Ranking antibody variants against DIR1

A lone tryptophan sits among the helices of DIR1, a putative lipid-transfer protein from Arabidopsis thaliana. Its broad ring offers a surface to pack against, and its ring nitrogen can donate a hydrogen bond. The antibody Fv examined here started with both chains gathered around it. All structures and outcomes below came from computation, not measurement.

DIR1 sequence: AIDLCGMSQDELNECKPAVSKENPTSPSQPCCTALQHADFACLCGYKNSPWLGSFGVDPELASALPKQCGLANAPTC

Starting antibody: VH: QVQLQESGPGLVKPSQTLSLTCSFSGFSASNSLFVVGWIRQPSGKGLEWLAHIDGADDKHYNPSLKSRLTISKDTSKNQVSLKITSVTAADTAVYFCAHLEFKFLAFAYWGQGTLVTVSS VL: DIQMTQSTSSLSASVGDRVTITCRASQSVPKLLNWYQQKPGKAVKLLIYYASQLASGVPSRFSGSGSGTDYTLTISSLQQEDFATYFCQQDREKPLTFGQGTKLEIK

Predicted starting complex, target first:
């Protein structure tokens, strides 16, 4: 099921360690696989959203995540 | 079943502090996805976001009111409180609390609202 | 701050009508726009999130569309229970802001 920006809640949670404000990690393979079907325009729209901070997400790490996963030419927010 | 209910004083005199409590069930203030916010509506007018608090106890305020607002939560009681200092007639409104549903990233569950009137 | 403007404050319609309510943002809110329904004495109800997605339990006669600054809520065949006030709201940035509302009244 798709919950947000083409990604399920489980897929978003899989990516969360790679975009956390505290102690970020490299993205997991399941995270990078999920990003292949993500709606990047949707994700970029949320970059300045107050909800990112409420979930502990670093917006700069989130913006860089597709490049970290080798998804070339992903749009820059 | 998610439910929220506001409680407040009904009538407050100008210059005093307005205290509001949101009691909720069906979700936990200890959840990392927890977000509860306060929105108000003056009579016959639109909605105004006031503040919200999250599971990590981070607090976010409407900048136009920030100096007068304090939001807090009591995890053991599943309650969120809002205080507004130095009230005036402009603070007369129906006050709602609402829960952000992560699936929608939107305030999906609201209380019925509680009317607060500021009058001398 | 992003100002949300609903140019029509009140709209009269009949059961069975197709109704469109508009909302304009003062700057782009790329689909980070929600629609709410408010009836007197009842809790506010989320109808639409992310400009066009129906919230759980919302009838399919409701739909949302738009992008950038211009958004619409459409009710394809108005029912008696749809007479209410409708608000748009952006969560692109703080402060979260709402339109002033459009009251839909029975003709």
């Amino acid at each position: 099921a798709i919950d947000l920006c083409g990604m399920s809640q489980d897929e978003l949670n899989e990516c969360k360690p790679a975009v956390s404000k505290e102690n970020p990690t490299s993205p997991s393979q399941p995270c990078c696989t999920a990003l292949q079907h993500a709606d990047f325009a949707c994700l970029c729209g949320y970059k300045n959203s107050p909800w990112l901070g409420s979930f502990g997400v670093d917006p700069e790490l989130a913006s860089a995540l597709p490049k970290q996963c080798g998804l070339a030419n992903a749009p820059t927010c | 079943q998610v439910q929220l209910q506001e409680s407040g004083p009904g009538l407050v005199k100008p210059s005093q502090t307005l205290s509001l409590t949101c009691s909720f069930s069906g979700f936990s203030a200890s959840n990392s996805l927890f977000v509860v916010g306060w929105i108000r509506q003056p009579s016959g007018k639109g909605l105004e976001w006031l503040a919200h608090i999250d599971g990590a106890d981070d607090k976010h305020y409407n900048p136009s009111l920030k100096s007068r607002l304090t939001i807090s939560k009591d995890t053991s009681k599943n309650q969120v409180s809002l205080k507004i200092t130095s009230v005036t007639a402009a603070d007369t409104a129906v006050y709602f609390c609402a829960h952000l549903e992560f699936k929608f990233l939107a305030f999906a569950y609201w209380g019925q609202g509680t009317l607060v009137t500021v009058s001398s | 701050d992003i100002q949300m403007t609903q140019s029509t404050s009140s709209l009269s319609a009949s059961v069975g009508d197709r109704v469109t309510i508009t909302c304009r943002a003062s700057q782009s809110v790329p689909k980070l726009l929600n629609w709410y329904q408010q009836k007197p004495g009842k809790a506010v109800k989320l109808l639409i999130y992310y400009a066009s997605q129906l919230a759980s339990g919302v009838p399919s006669r409701f739909s949302g569309s738009g992008s950038g600054t211009d958004y619409t809520l459409t009710i394809s065949s108005l029912q008696q229970e749809d007479f209410a006030t409708y608000f748009c709201q952006q969560d692109r940035e703080k402060p979260l802001t709402f339109g002033q509302g459009t009251k839909l009244e029975i003709k």

Numbering is sequential along each chain. Antibody residues are labelled heavy-chain or light-chain, and all others belong to DIR1.

At the start, the tryptophan, W51, was hydrogen-bonded to light-chain D91 and surrounded by heavy-chain H52, L100, L105 and F107 and light-chain L96. The nearby target F55 met a hydrophobic patch on the heavy chain. Each variant was made from and compared with the reference, the best design so far, which was initially this antibody.

Heavy-chain V35I and D54N with light-chain L32Y left computed binding about the same. The isoleucine reached W51 and S54 as well as F55, the asparagine hydrogen-bonded to the S54 backbone, and the tyrosine met P50 instead of G45 and Y46. The pose shifted, trading contacts in the third heavy-chain loop for others in the first.

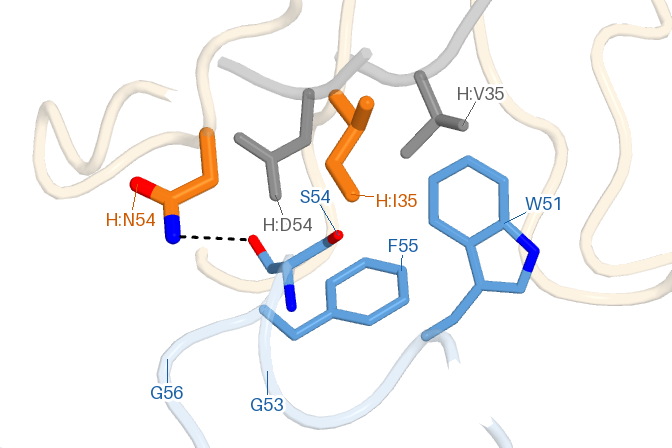
Heavy-chain V35I and D54N near W51, S54 and F55, with old side chains gray, new ones orange and target residues blue. Only one of the repeated predictions is pictured each time, with dashes for its possible hydrogen bonds; only those that persist from model to model count as bonds in the text.

Combining heavy-chain V35I with light-chain K31L and L32Y brought a predicted loss. Light-chain L32 had rested against G45 and Y46, while the lysine had no stable partner. The variant could not be placed reliably, so the cause remained unclear.

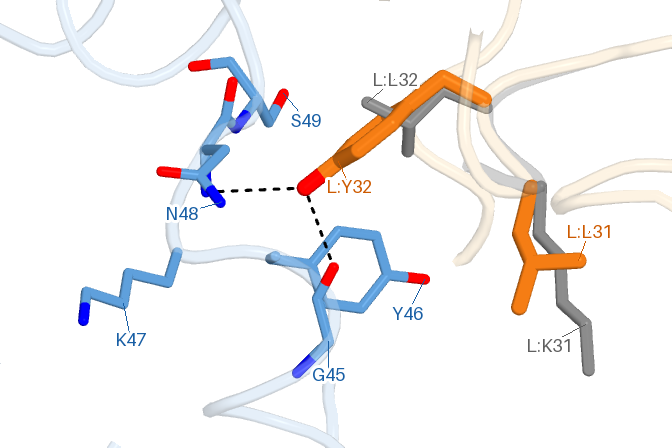
Light-chain L32Y and K31L near G45 and Y46, with the old binder overlaid on the new pose.

With heavy-chain L33W and D54N and light-chain E93D, the modelled interface held steady. The tryptophan kept the leucine's contact with F55, reached K16 and hydrogen-bonded to N13. The asparagine bonded to the S54 backbone and the new aspartate stayed peripheral, while light-chain K94 lost P50.

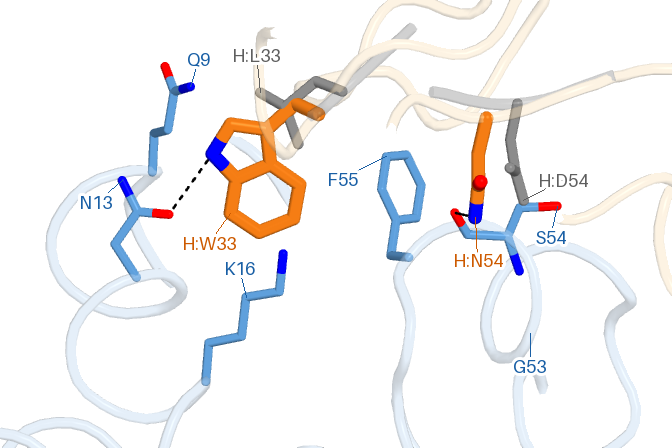
Heavy-chain L33W and D54N beside N13, K16, S54 and F55.

Heavy-chain F107D with light-chain L32R and Y49L sent computed binding sharply down. No dependable pose emerged. Replacing a ring that lay against W51 with a charge was plausibly costly, though the arginine also removed a leucine from beside Y46.

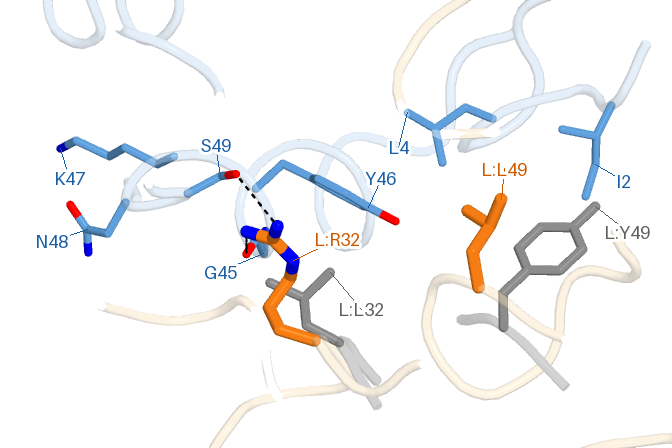
Light-chain L32R and Y49L with I2, L4, G45 and Y46.

Light-chain Y49N alone made little predicted difference. The tyrosine had only grazed D3, and the asparagine found no lasting partner, suggesting that this framework ring contributed little.

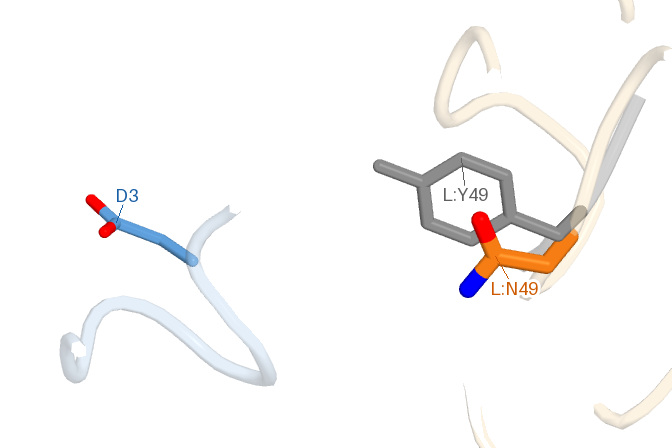
Light-chain Y49N near D3.

A large predicted loss followed heavy-chain D54Q and D58T with light-chain D91F. Phenylalanine cannot accept the hydrogen bond that light-chain D91 took from W51. That was a possible cause, but the pose was uncertain, and heavy-chain D54 had also touched the target, at S54.

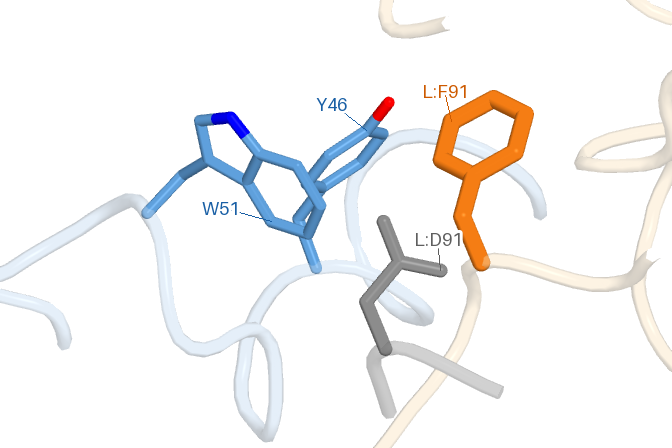
Light-chain D91F beside Y46 and W51.

Heavy-chain K103E and L105I with light-chain K94L gave a slight predicted gain and became the reference. The glutamate lay against I2, where the lysine had met D3. The isoleucine kept L4, Y46, W51 and F55, and the new leucine gave P50 a nonpolar partner. No single mutation could be credited.

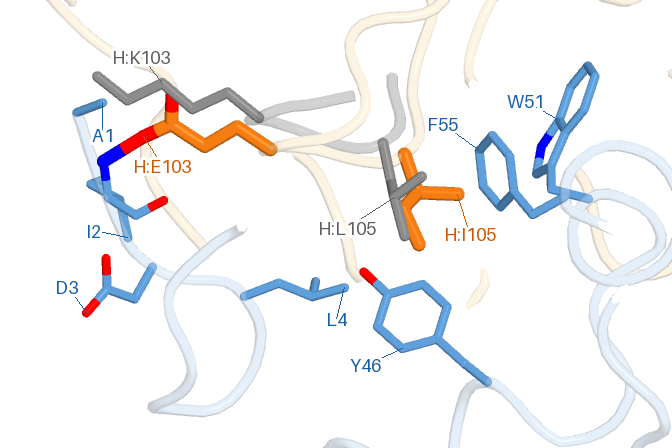
Heavy-chain L105I and K103E among I2, D3, L4, Y46, W51 and F55.

Computed binding hardly moved with heavy-chain F102V and I105A. Valine retained Q9 and F55. Alanine gave up packing against W51 and F55, but its backbone hydrogen-bonded to W51, and heavy-chain S32 bonded to K16, perhaps compensating.

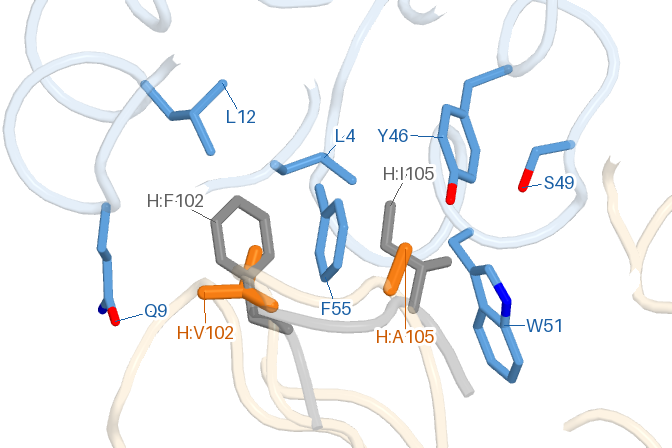
Heavy-chain I105A and F102V with L4, Q9, Y46, W51 and F55.

The variant carrying heavy-chain F102V and light-chain L54F and R92T was predicted to bind slightly more weakly. Valine held F55 but lost Q9, threonine only brushed the arginine's partner N48, and the new phenylalanine made no consistent contact. Heavy-chain I105 also lost Y46, so thinner packing may have been responsible.

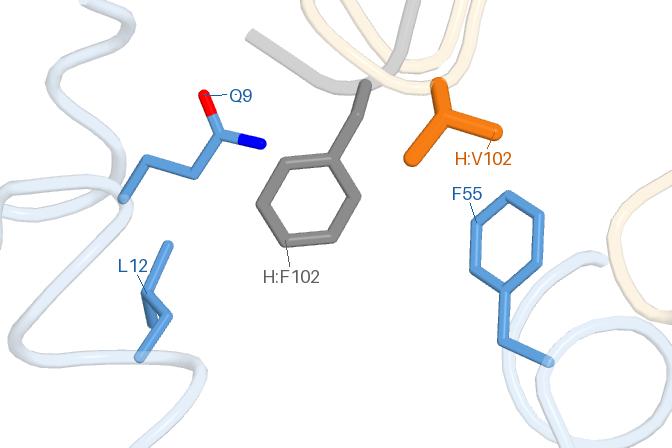
Heavy-chain F102V near Q9, L12 and F55.

Heavy-chain H60Y and I105M with light-chain V29I produced neither a predicted gain nor a loss. Methionine dropped L4 but kept Y46, W51 and F55, adding a backbone hydrogen bond to W51. The tyrosine skimmed G53 and S54, and the light-chain mutation stayed outside the interface.

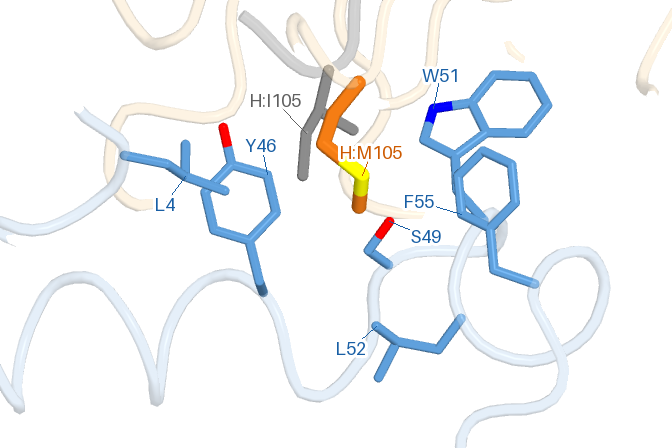
Heavy-chain I105M among L4, Y46, W51 and F55.

With heavy-chain L33F and H60Y and light-chain Q53R, the modelled interface improved, and all three were carried forward. Phenylalanine extended beyond F55 to Q9 and N13, while arginine reached C42, where glutamine had lacked a partner. The tyrosine again stayed marginal. The ring's wider coverage may have helped, although tryptophan there had brought no net benefit in different company.

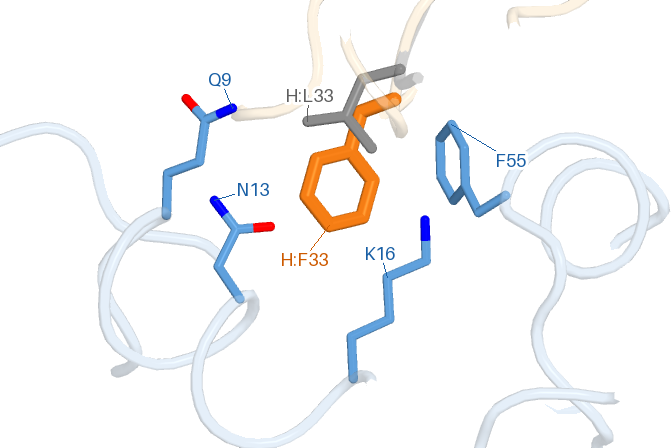
Heavy-chain L33F beside Q9, N13, K16 and F55.

Heavy-chain F102V alone raised computed binding and joined the reference. Valine kept Q9 and F55 while releasing L4 and L12, and heavy-chain F104 settled against I2. A smaller side chain may have let the loop fit better. Earlier variants containing this mutation had been level or slightly worse, so its benefit apparently depended on the surrounding sequence or had been masked by accompanying mutations.

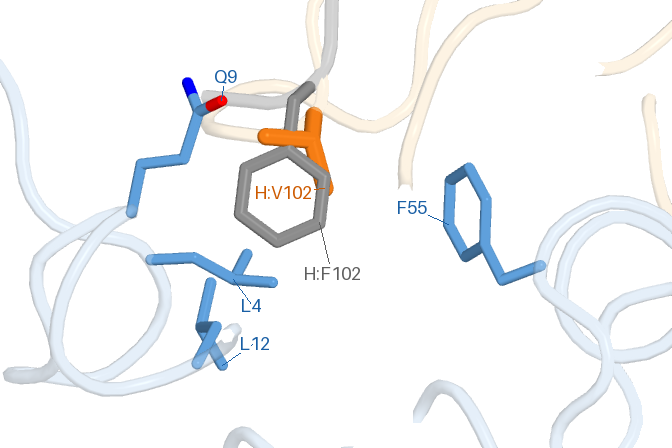
Heavy-chain F102V with L4, Q9, L12 and F55.

The modelled interface deteriorated with light-chain Y50S and R92I. Serine hydrogen-bonded to Y46 but gave up the tyrosine's packing against G45 and Y46. Isoleucine, like the arginine before it, only skirted N48 and P50, making the missing ring the likelier cause.

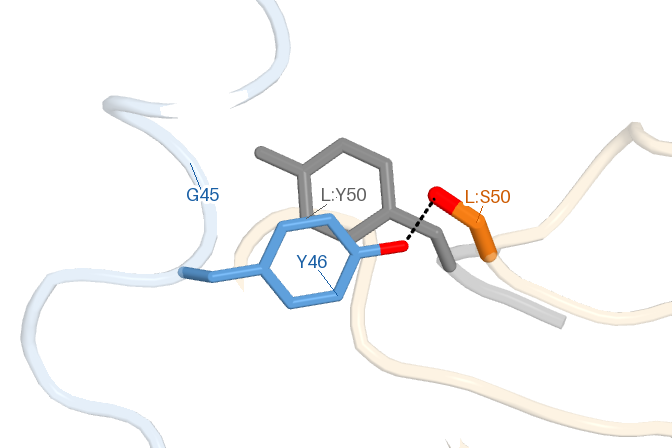
Light-chain Y50S next to G45 and Y46.

Heavy-chain I105L was predicted to bind about as tightly as the reference. Leucine kept L4, Y46 and W51, adding F55 and a backbone hydrogen bond to W51. The extra contacts brought no clear advantage, and isoleucine stayed.

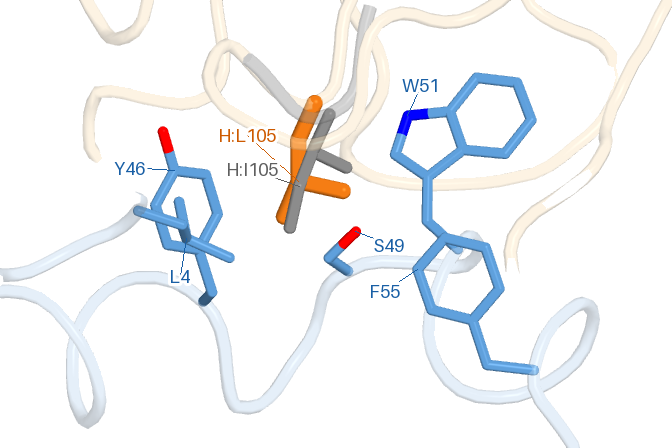
Heavy-chain I105L among L4, Y46, W51 and F55.

Heavy-chain V35S and E103D with light-chain L32N caused a steep predicted loss. The valine had touched W51, the leucine Y46 and S49, and the glutamate I2 and Q9. Putting polar groups beside the target's aromatic rings may have hurt, but there was no trustworthy pose to check.

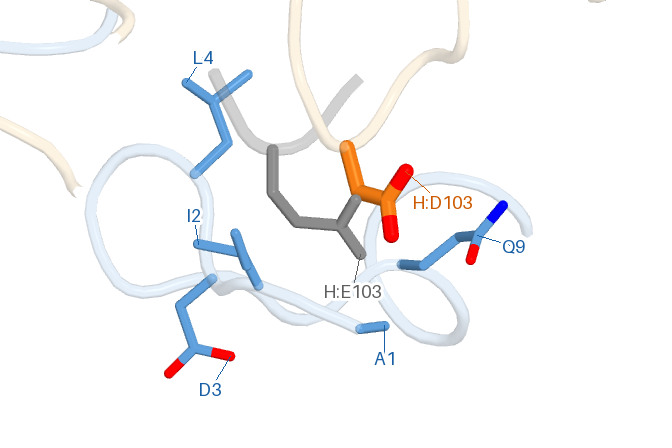
Heavy-chain E103D near I2, D3 and Q9.

Computed binding went up with heavy-chain E103K and light-chain P30E, making this variant the reference. Lysine gave up a hydrogen bond to Q9 and only grazed I2 and L4, while the new glutamate bonded to N48, where proline had made no regular contact. That bond, or less negative charge near D3, could have helped, but the two were not separated.

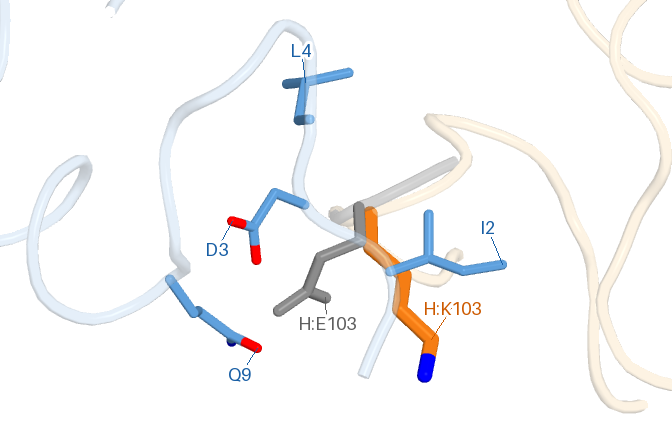
Heavy-chain E103K near I2, D3, L4 and Q9.

The variant with heavy-chain F33T and F104L was predicted to bind far more weakly. Threonine retained F55 but lost L12, N13 and K16, and leucine failed to hold I2. Heavy-chain S32 also lost its hydrogen bonds to N13 and K16, suggesting that the neighbouring ring had helped seat its loop.

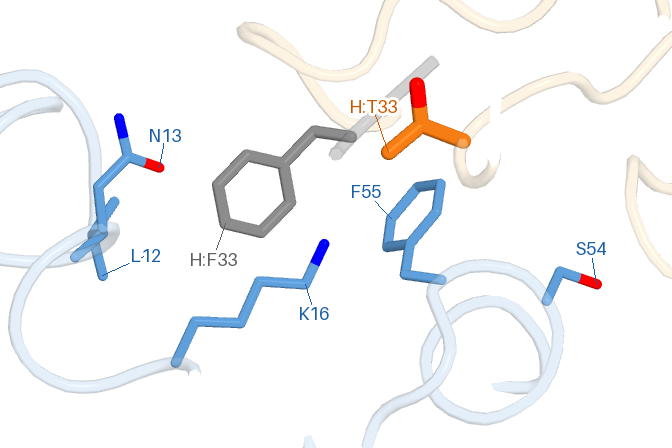
Heavy-chain F33T beside L12, N13, K16 and F55.

The best design overall was the one that added heavy-chain E103K and light-chain P30E. It ranked far above the start in computed binding, with a confidently modelled interface. Its net mutations were heavy-chain L33F, H60Y, F102V and L105I and light-chain P30E, Q53R and K94L.

Final antibody: VH: QVQLQESGPGLVKPSQTLSLTCSFSGFSASNSFFVVGWIRQPSGKGLEWLAHIDGADDKYYNPSLKSRLTISKDTSKNQVSLKITSVTAADTAVYFCAHLEVKFIAFAYWGQGTLVTVSS VL: DIQMTQSTSSLSASVGDRVTITCRASQSVEKLLNWYQQKPGKAVKLLIYYASRLASGVPSRFSGSGSGTDYTLTISSLQQEDFATYFCQQDRELPLTFGQGTKLEIK

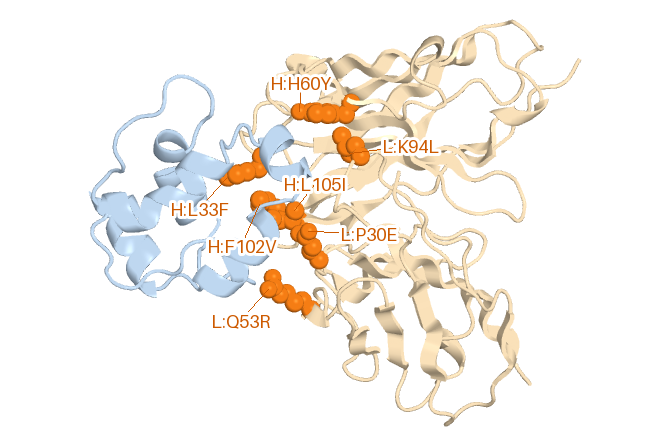
The final complex, with DIR1 pale blue, the antibody pale orange and side chains that differ from the start as orange spheres.

The predictions favored a largely hydrophobic enclosure for W51 and F55, built from heavy-chain V35, H52, L100, V102, I105 and F107 and light-chain L96, with light-chain D91 accepting the tryptophan's hydrogen bond. Heavy-chain position 105 tolerated several nonpolar side chains, while compact valine beat phenylalanine at heavy-chain position 102 when tested alone.

Around that core, they favored aromatic rings at heavy-chain position 33 against the N13 and K16 helix, heavy-chain position 104 against I2, and light-chain position 50 against Y46. The best design also placed leucines at light-chain positions 32 and 94, beside Y46 and P50 respectively, and made rim hydrogen bonds through heavy-chain S32 and light-chain E30 and R92. The changes to avoid, judging from combined mutations, were shrinking those rings, making the nonpolar partners of W51 and Y46 polar or charged, and removing the hydrogen-bond acceptor beside W51.